An acidic surface mixed with threonine and aromatic side chains asks a binder to satisfy charges and hydrogen bonds while also covering nonpolar groups. Such a site, spread over strands and neighbouring loops, was presented by the DUF3846 domain-containing protein of Acetivibrio ethanolgignens. All structures and outcomes here were computed, and none was measured in an assay.

Target sequence: MNSEYIRAYFLRASEGVVYKGYLSEITNSLKAKQEYVGGGIETFTLNDDLVLVGGRDAVVFGKTLNRALYDESGKFITAFAGNLLVVRYKGDEFDSILEEDVELVERLLKPIDRIACGTVFLKAIEELPEWKRASGESAD

Starting nanobody, numbered sequentially along the chain: QVQLVESGGGLVQVGGSLRLSCVVSGSAFDGNSVGWYRQAPGKRREMVADINSRGIPIYAGSVKGRFTISRDNAKKTSYLQMNNVKPEDTGVYYCRLNSDRPYWGQGTQVTVSS

Computed backbone of the complex, before any changes:
């Protein structure tokens, strides 16, 4: 079924403070994903079921670092900047993420501050206030 | 129209090597992750390896250290180098491209014999 909306795990970028991800809906279209990331999309497969979606040139455009990706053994792989979202795929369509997927996503994608001299610096996650979720904009 | 064509499958002895290729038609290859999945009879299709547009790979634990994924953006092609193959690597290997939706190739059979 080509659903009009799918559930995604949203990882919004924010300066200074890193907010916890949240589940919400997005139109299941390329345009909606492009608008969310602010440009062309880049995809990264997380596992059998999960795909990370981000901005193709987010780091080049100087967007804020958002999450560092680790493998299941805990080895750092790479970092992502700008707004991110995680969805499932099923067969030949993107599909809604499940609530049970969130634990794995949080384990693999850690909030990052910066990378300096080969060292990854992480920072604490804070809860995204409800009013920011509704607006989709940062109050920082 | 996005089309993916796998090649390079066949019969390989345990401990041997095989190289799979996936050619992607059209402009969908650029900017998108491409990967390899496999399915043994009666089993669910599982990820083997995936590589994003910047060349950053991810591997299933069962193939880490034995398989290497790479991509050639000029040729719009992904490669899967399978080394030290095991009987459990037997299956149909599918290429997948994540663009506006997942696109799949037709699959290529890999059979590991003792």
């Amino acid at each position: 079924m080509n659903s009009e909306y799918i559930r995604a795990y949203f990882l919004r970028a924010s300066e200074g403070v890193v907010y916890k991800g949240y589940l919400s809906e997005i139109t299941n279209s390329l345009k909606a994903k492009q608008e969310y990331v602010g440009g062309g999309i880049e995809t990264f497969t997380l596992n059998d079921d999960l795909v990370l979606v981000g901005g193709r040139d987010a780091v080049v455009f100087g967007k804020t670092l958002n999450r560092a990706l680790y493998d299941e053994s805990g080895k750092f792989i790479t970092a992502f900047a700008g707004n991110l979202l995680v969805v499932r795929y099923k067969g030949d369509e993107f599909d809604s993420i499940l609530e049970e997927d969130v634990e794995l996503v949080e384990r693999l994608l850690k909030p990052i501050d910066r990378i300096a001299c080969g060292t990854v610096f992480l920072k604490a996650i804070e809860e995204l206030p409800e009013w920011k979720r509704a607006s989709g904009e940062s109050a920082d | 129209q996005v089309q993916l064509v796998e090649s390079g499958g066949g019969l390989v002895q345990v401990g041997g090597s095989l190289r799979l290729s996936c050619v992607v038609s059209g402009s969908a290859f650029d900017g998108n992750s491409v990967g390899w999945y496999r399915q043994a009879p009666g089993k669910r299709r599982e990820m083997v390896a995936d590589i994003n547009s910047r060349g950053i790979p991810i591997y299933a634990g069962s193939v880490k250290g034995r398989f290497t994924i790479s991509r050639d953006n000029a040729k719009k092609t992904s490669y899967l180098q399978m080394n030290n193959v095991k009987p459990e690597d037997t299956g149909v290997y599918y290429c997948r491209l994540n663009s506006d939706r997942p696109y799949w190739g037709q699959g290529t059979q890999v059979t590991v014999s003792s």

In the starting model, all three binder CDR loops met the target strand around E42 to T45, and CDR3 also covered target Y89 and D92 to F94. Binder framework residues R44 and K64 formed salt bridges with target D49 and D71, respectively.

Mutant R101N, in CDR3, had lower predicted affinity than the running best, here the starting design. Arginine had formed a salt bridge with target D92 and hydrogen-bonded to its backbone, whereas the shorter, neutral asparagine only grazed it. Hydrogen bonds from binder S33 and R96 to target T43 and Y89 also disappeared, so the cost may not have been purely local.

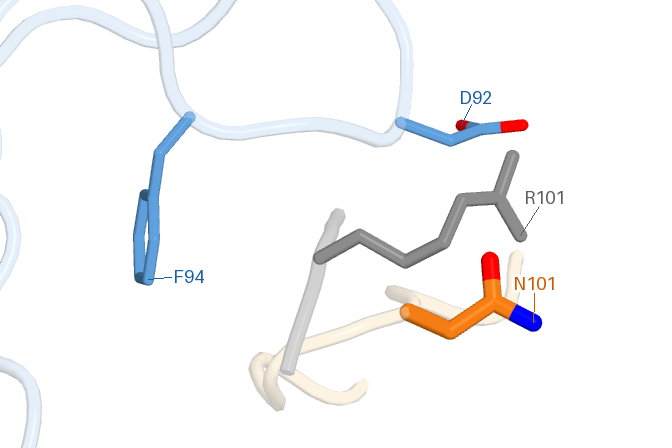
R101N beside target D92 and F94, with the old side chain gray, the new one orange and target residues blue. Here and below, any dashes link polar atoms that lie close in one sampled model; the description keeps to bonds found in a majority of the models.

R96V with N98E, both in CDR3, was predicted to weaken binding. Binder R96 had hydrogen-bonded to target T45 and Y89, and N98 had rested against target T43 and F94. The mutant could not be placed reliably, but removing a positive charge and adding a negative one plausibly suited this acidic site poorly.

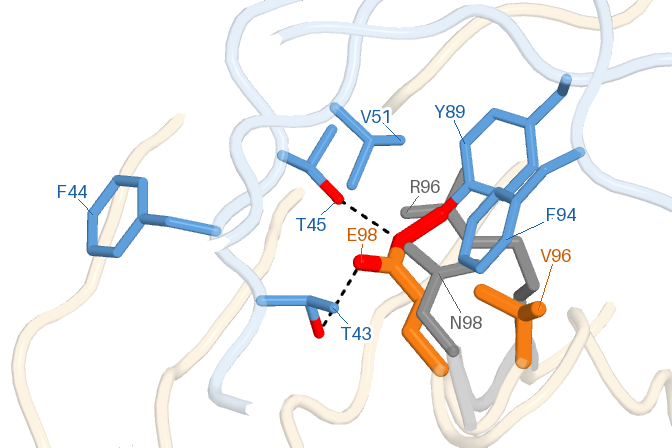
R96V and N98E with target T43, T45, Y89 and F94.

S33Y in CDR1 with N98Q was flagged as probably far looser than the running best. Both original residues had hydrogen-bonded to target T43. No dependable pose emerged, so crowding of that strand by the larger side chains remained a conjecture.

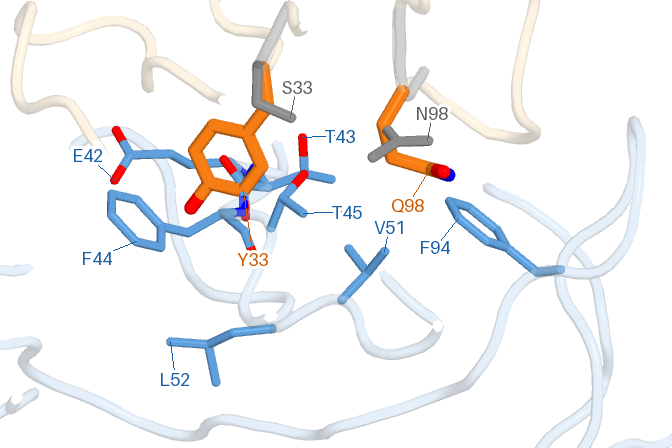
S33Y and N98Q laid onto the earlier pose, near target T43, F44, T45 and F94.

The complex carrying I56V in CDR2 was modelled to bind about as tightly as the running best. Valine kept isoleucine's contacts with target F44 and T78, suggesting that the extra carbon mattered little. I56 was retained.

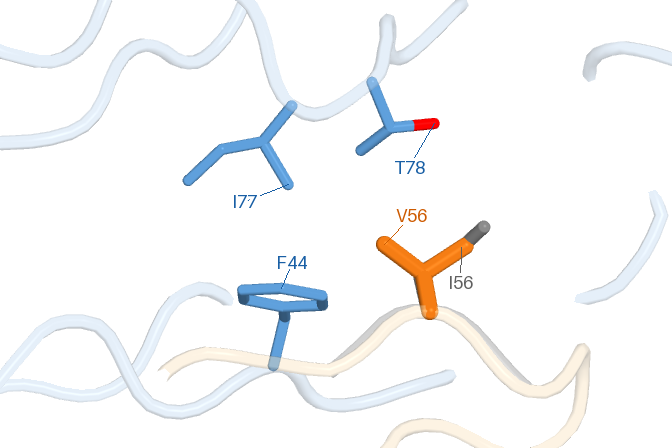
I56V with target F44, I77 and T78.

For mutant R101I, computed affinity fell below the running best. Isoleucine could not reproduce arginine's salt bridge to target D92, a possible cause, although the mutant's position was too uncertain to assign contacts.

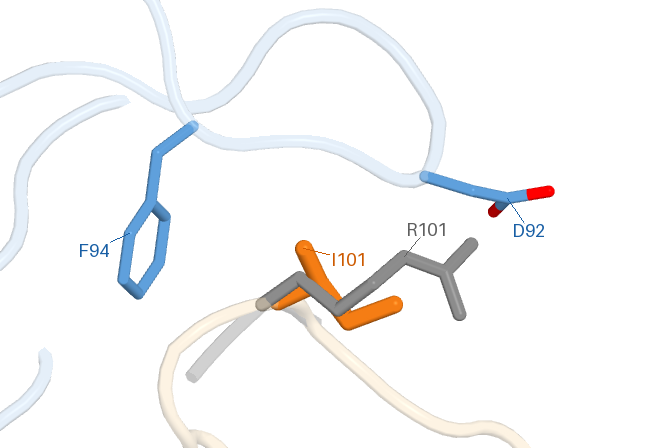
R101I with target D92 and F94.

D50Y with N52R, in CDR2, greatly weakened predicted binding. Binder D50 had hydrogen-bonded to target T45, and N52 had lain against target F44. Two bulky replacements may have overfilled this space, but there was no trustworthy pose to confirm it.

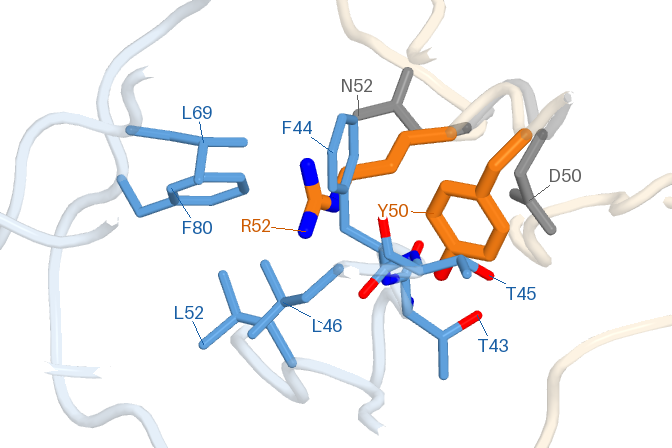
D50Y and N52R laid onto the earlier pose, near target F44, T45 and L46.

The CDR1 pair G31R and S33I was predicted to be far looser than the running best. Binder G31 had skirted target I41 to T43 and R56, while S33 had hydrogen-bonded to target T43. The complex was not confidently modelled; added bulk and the missing hydroxyl were both plausible causes.

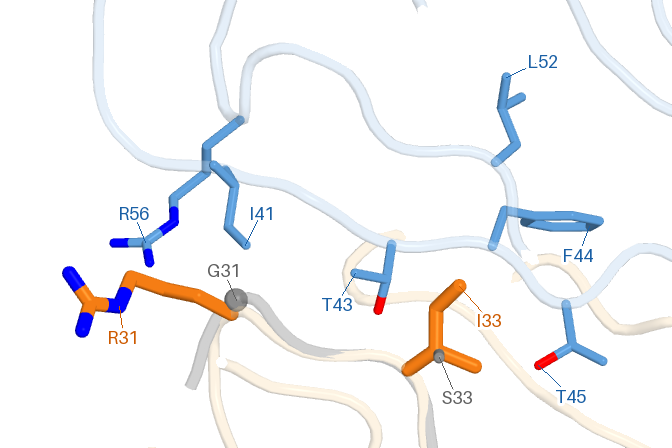
G31R and S33I laid onto the earlier pose, near target I41, T43 and R56.

With P32 replacing asparagine in CDR1 (N32P) and R54K in CDR2, the complex was predicted to bind far more tightly and became the running best. Lysine preserved the salt bridge to target E42, and proline, like asparagine, hardly met the target. Nearby, however, binder D30 gained a salt bridge to target R56, and binder G31 a backbone-to-backbone hydrogen bond with target T43. These apparently outweighed the lost contacts of binder S53 with target E42 and binder N98 with target F94. Proline restricts backbone rotation and may have shaped CDR1 favourably, though this mutant did not separate the replacements.

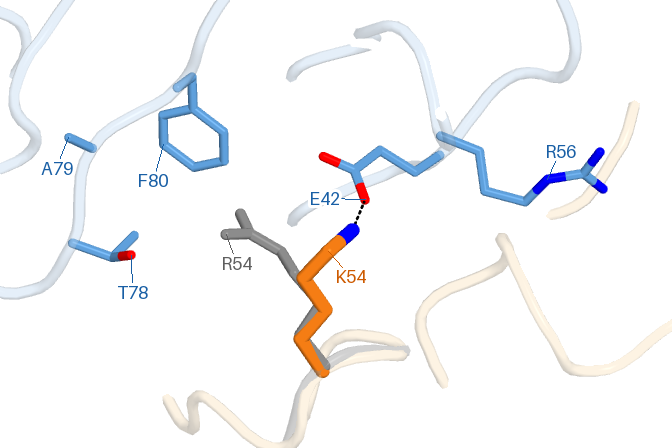
R54K with target E42, R56 and F80.

Mutant R96L with S99V, in CDR3, had sharply decreased predicted affinity. Leucine still lay against target Y89 but could not supply arginine's hydrogen bonding to target T45, which also lost a bond from binder N98. Position 99 remained peripheral. New contacts from binder Y37, M47 and D50 evidently did not compensate.

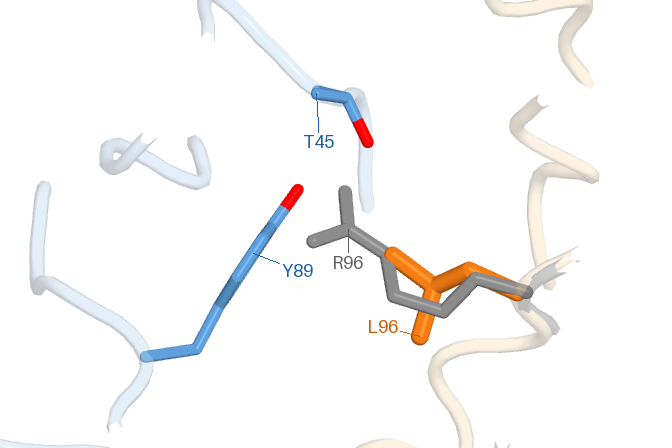
R96L near target T45 and Y89, with the old binder laid onto the new pose.

P102I in CDR3 improved predicted binding and was carried forward. Isoleucine kept contact with target Y89 and D92, gave up E93 and F94, and formed a backbone-to-backbone hydrogen bond with D92. Unlike proline, it has an amide hydrogen to donate, which may explain the gain even though binder R101 and W104 lost bonds to the target backbone.

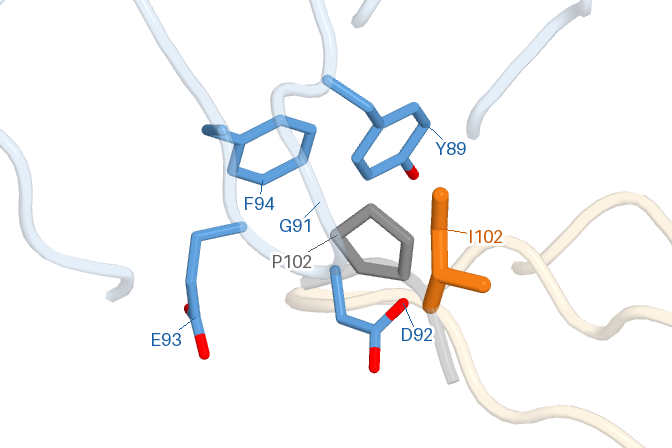
P102I with target Y89 and G91 to F94.

N98V with I102L was flagged as probably tighter and became the running best. Valine lost asparagine's hydrogen bond to target T45 and contact with Y89, but kept the backbone bond to T43 and nestled against T43 and F94. Leucine retained the bond to target D92 while reaching E93 and F94, and binder W104 regained its bond to target G91. Better nonpolar coverage of target F94 was a likely shared benefit.

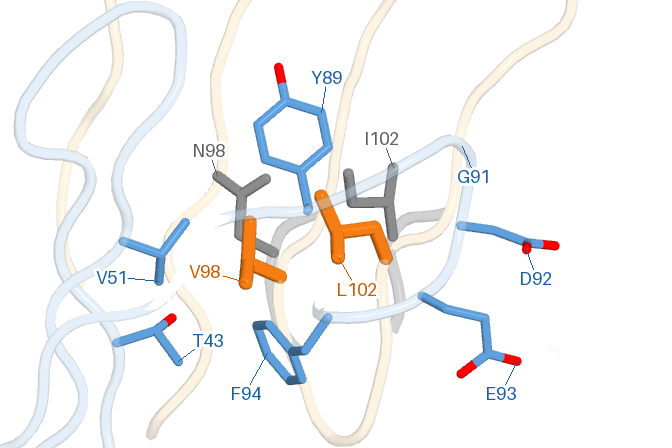
N98V and I102L with target T43, Y89, D92 and F94.

The D50T complex was computed to bind less tightly than the running best. Threonine still touched target T45 but no longer hydrogen-bonded to it, suggesting that the carboxylate was a useful acceptor even against an acidic target.

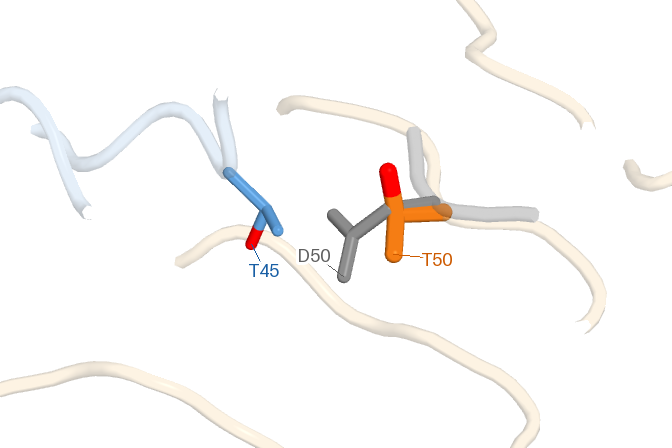
D50T with target T45.

Mutant P32N with S99G showed a large drop in predicted affinity. Neither position made much contact before or after, yet binder D30 lost its salt bridge to target R56, and binder G31 and S33 lost backbone bonds to target T43. This supported a loop-shaping role for proline, although glycine's flexibility in CDR3 could also have contributed.

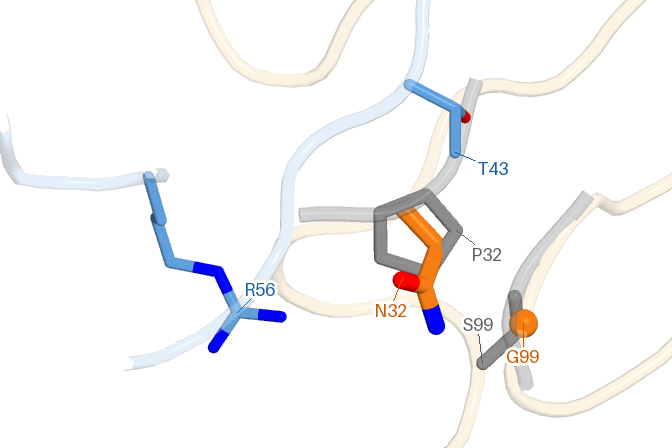
P32N and S99G with target T43 and R56.

S33Q weakened modelled binding. Glutamine reached target F44 and hydrogen-bonded to T45, but gave up serine's side-chain bond to T43. Binder D50 also lost its bond to target T45, and binder M47 its hold on target D48, so the longer side chain seemed to displace better interactions than it made.

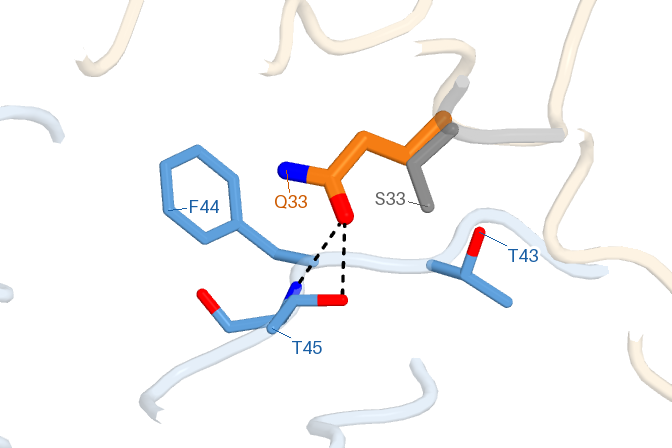
S33Q with target T43, F44 and T45.

R101I, made on the updated binder, was predicted to be about indistinguishable from the running best, and R101 was kept. The salt bridge to target D92 vanished, leaving only glancing contact with D92 and F94. The same replacement had been costly earlier; perhaps the backbone bond from binder L102 now secured this target loop.

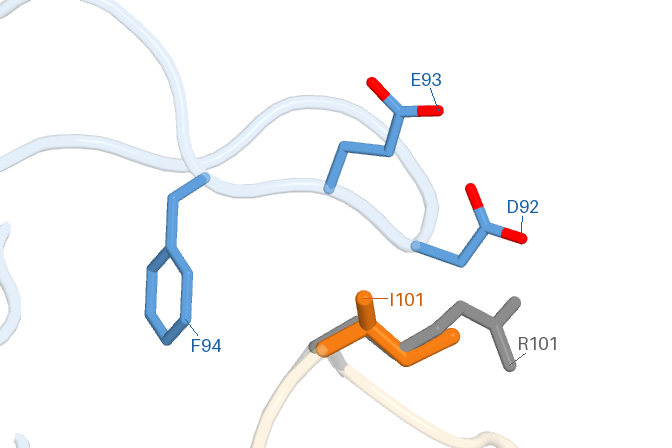
R101I with target D92, E93 and F94.

The complex with R96F and R101T was expected to bind far less tightly than the running best. Phenylalanine lost the hydrogen bond to target T45, while threonine exchanged the salt bridge with target D92 for a bond to its backbone. Because position 101 had just tolerated losing its charge, R96F was the likelier cause.

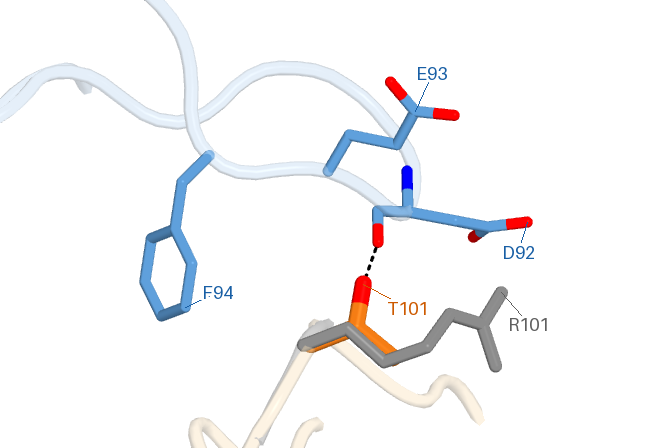
R101T with target D92, E93 and F94.

For mutant P32M with N52T, predicted affinity was greatly decreased. Threonine kept the contact with target F44, and methionine only brushed target I41 and T43. Farther away, binder M47 lost its contacts with target D48, and binder L102 with target E93. The local contacts did not explain so large a drop, though losing proline's rigidity may have mattered.

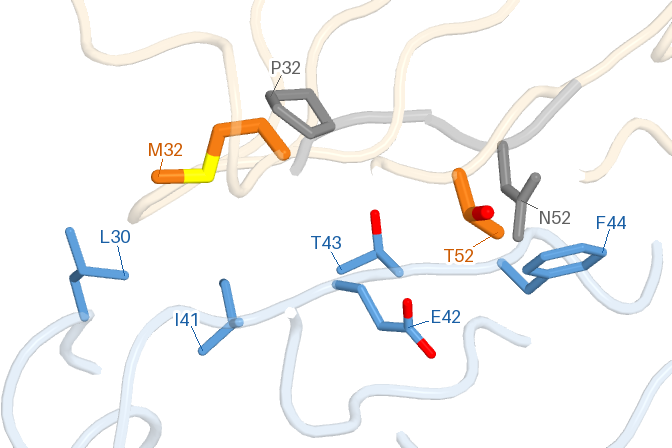
P32M and N52T with target I41, T43 and F44.

The best design overall carried N32P, R54K, N98V and P102L, and was predicted to bind far more tightly than the start, with a confidently modelled interface.

Final sequence: QVQLVESGGGLVQVGGSLRLSCVVSGSAFDGPSVGWYRQAPGKRREMVADINSKGIPIYAGSVKGRFTISRDNAKKTSYLQMNNVKPEDTGVYYCRLVSDRLYWGQGTQVTVSS

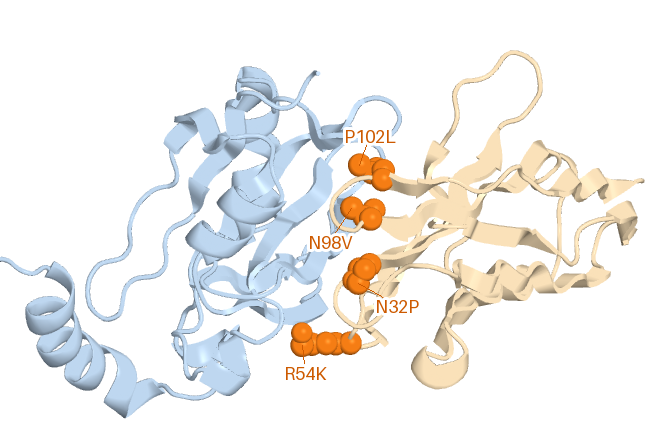
The final complex, with the target pale blue, the binder pale orange and side chains differing from the start as orange spheres.

The predictions favoured a binder that hydrogen-bonded to target T43 and T45, using the backbone at binder positions 31, 33 and 98, a small hydroxyl at 33, aspartate at 50 and arginine at 96. Proline at 32 appeared to support this arrangement and the salt bridge from binder D30 to target R56. Around target Y89 to F94, they favoured valine at binder position 98 together with leucine at 102, whose backbone could bond to target D92. Basic binder residues at 44, 54 and 64 matched target carboxylates, although their charges were never removed. Position 56 accepted valine or isoleucine, and the charge at 101 was dispensable only in the improved binder.

The predictions disfavoured glutamine at 33 and threonine at 50. On the less direct evidence of paired replacements, they also argued against hydrophobic residues at 96, loss of proline at 32, and bulky side chains at 31, 33, 50 or 52, where the binder lay close to the target strand.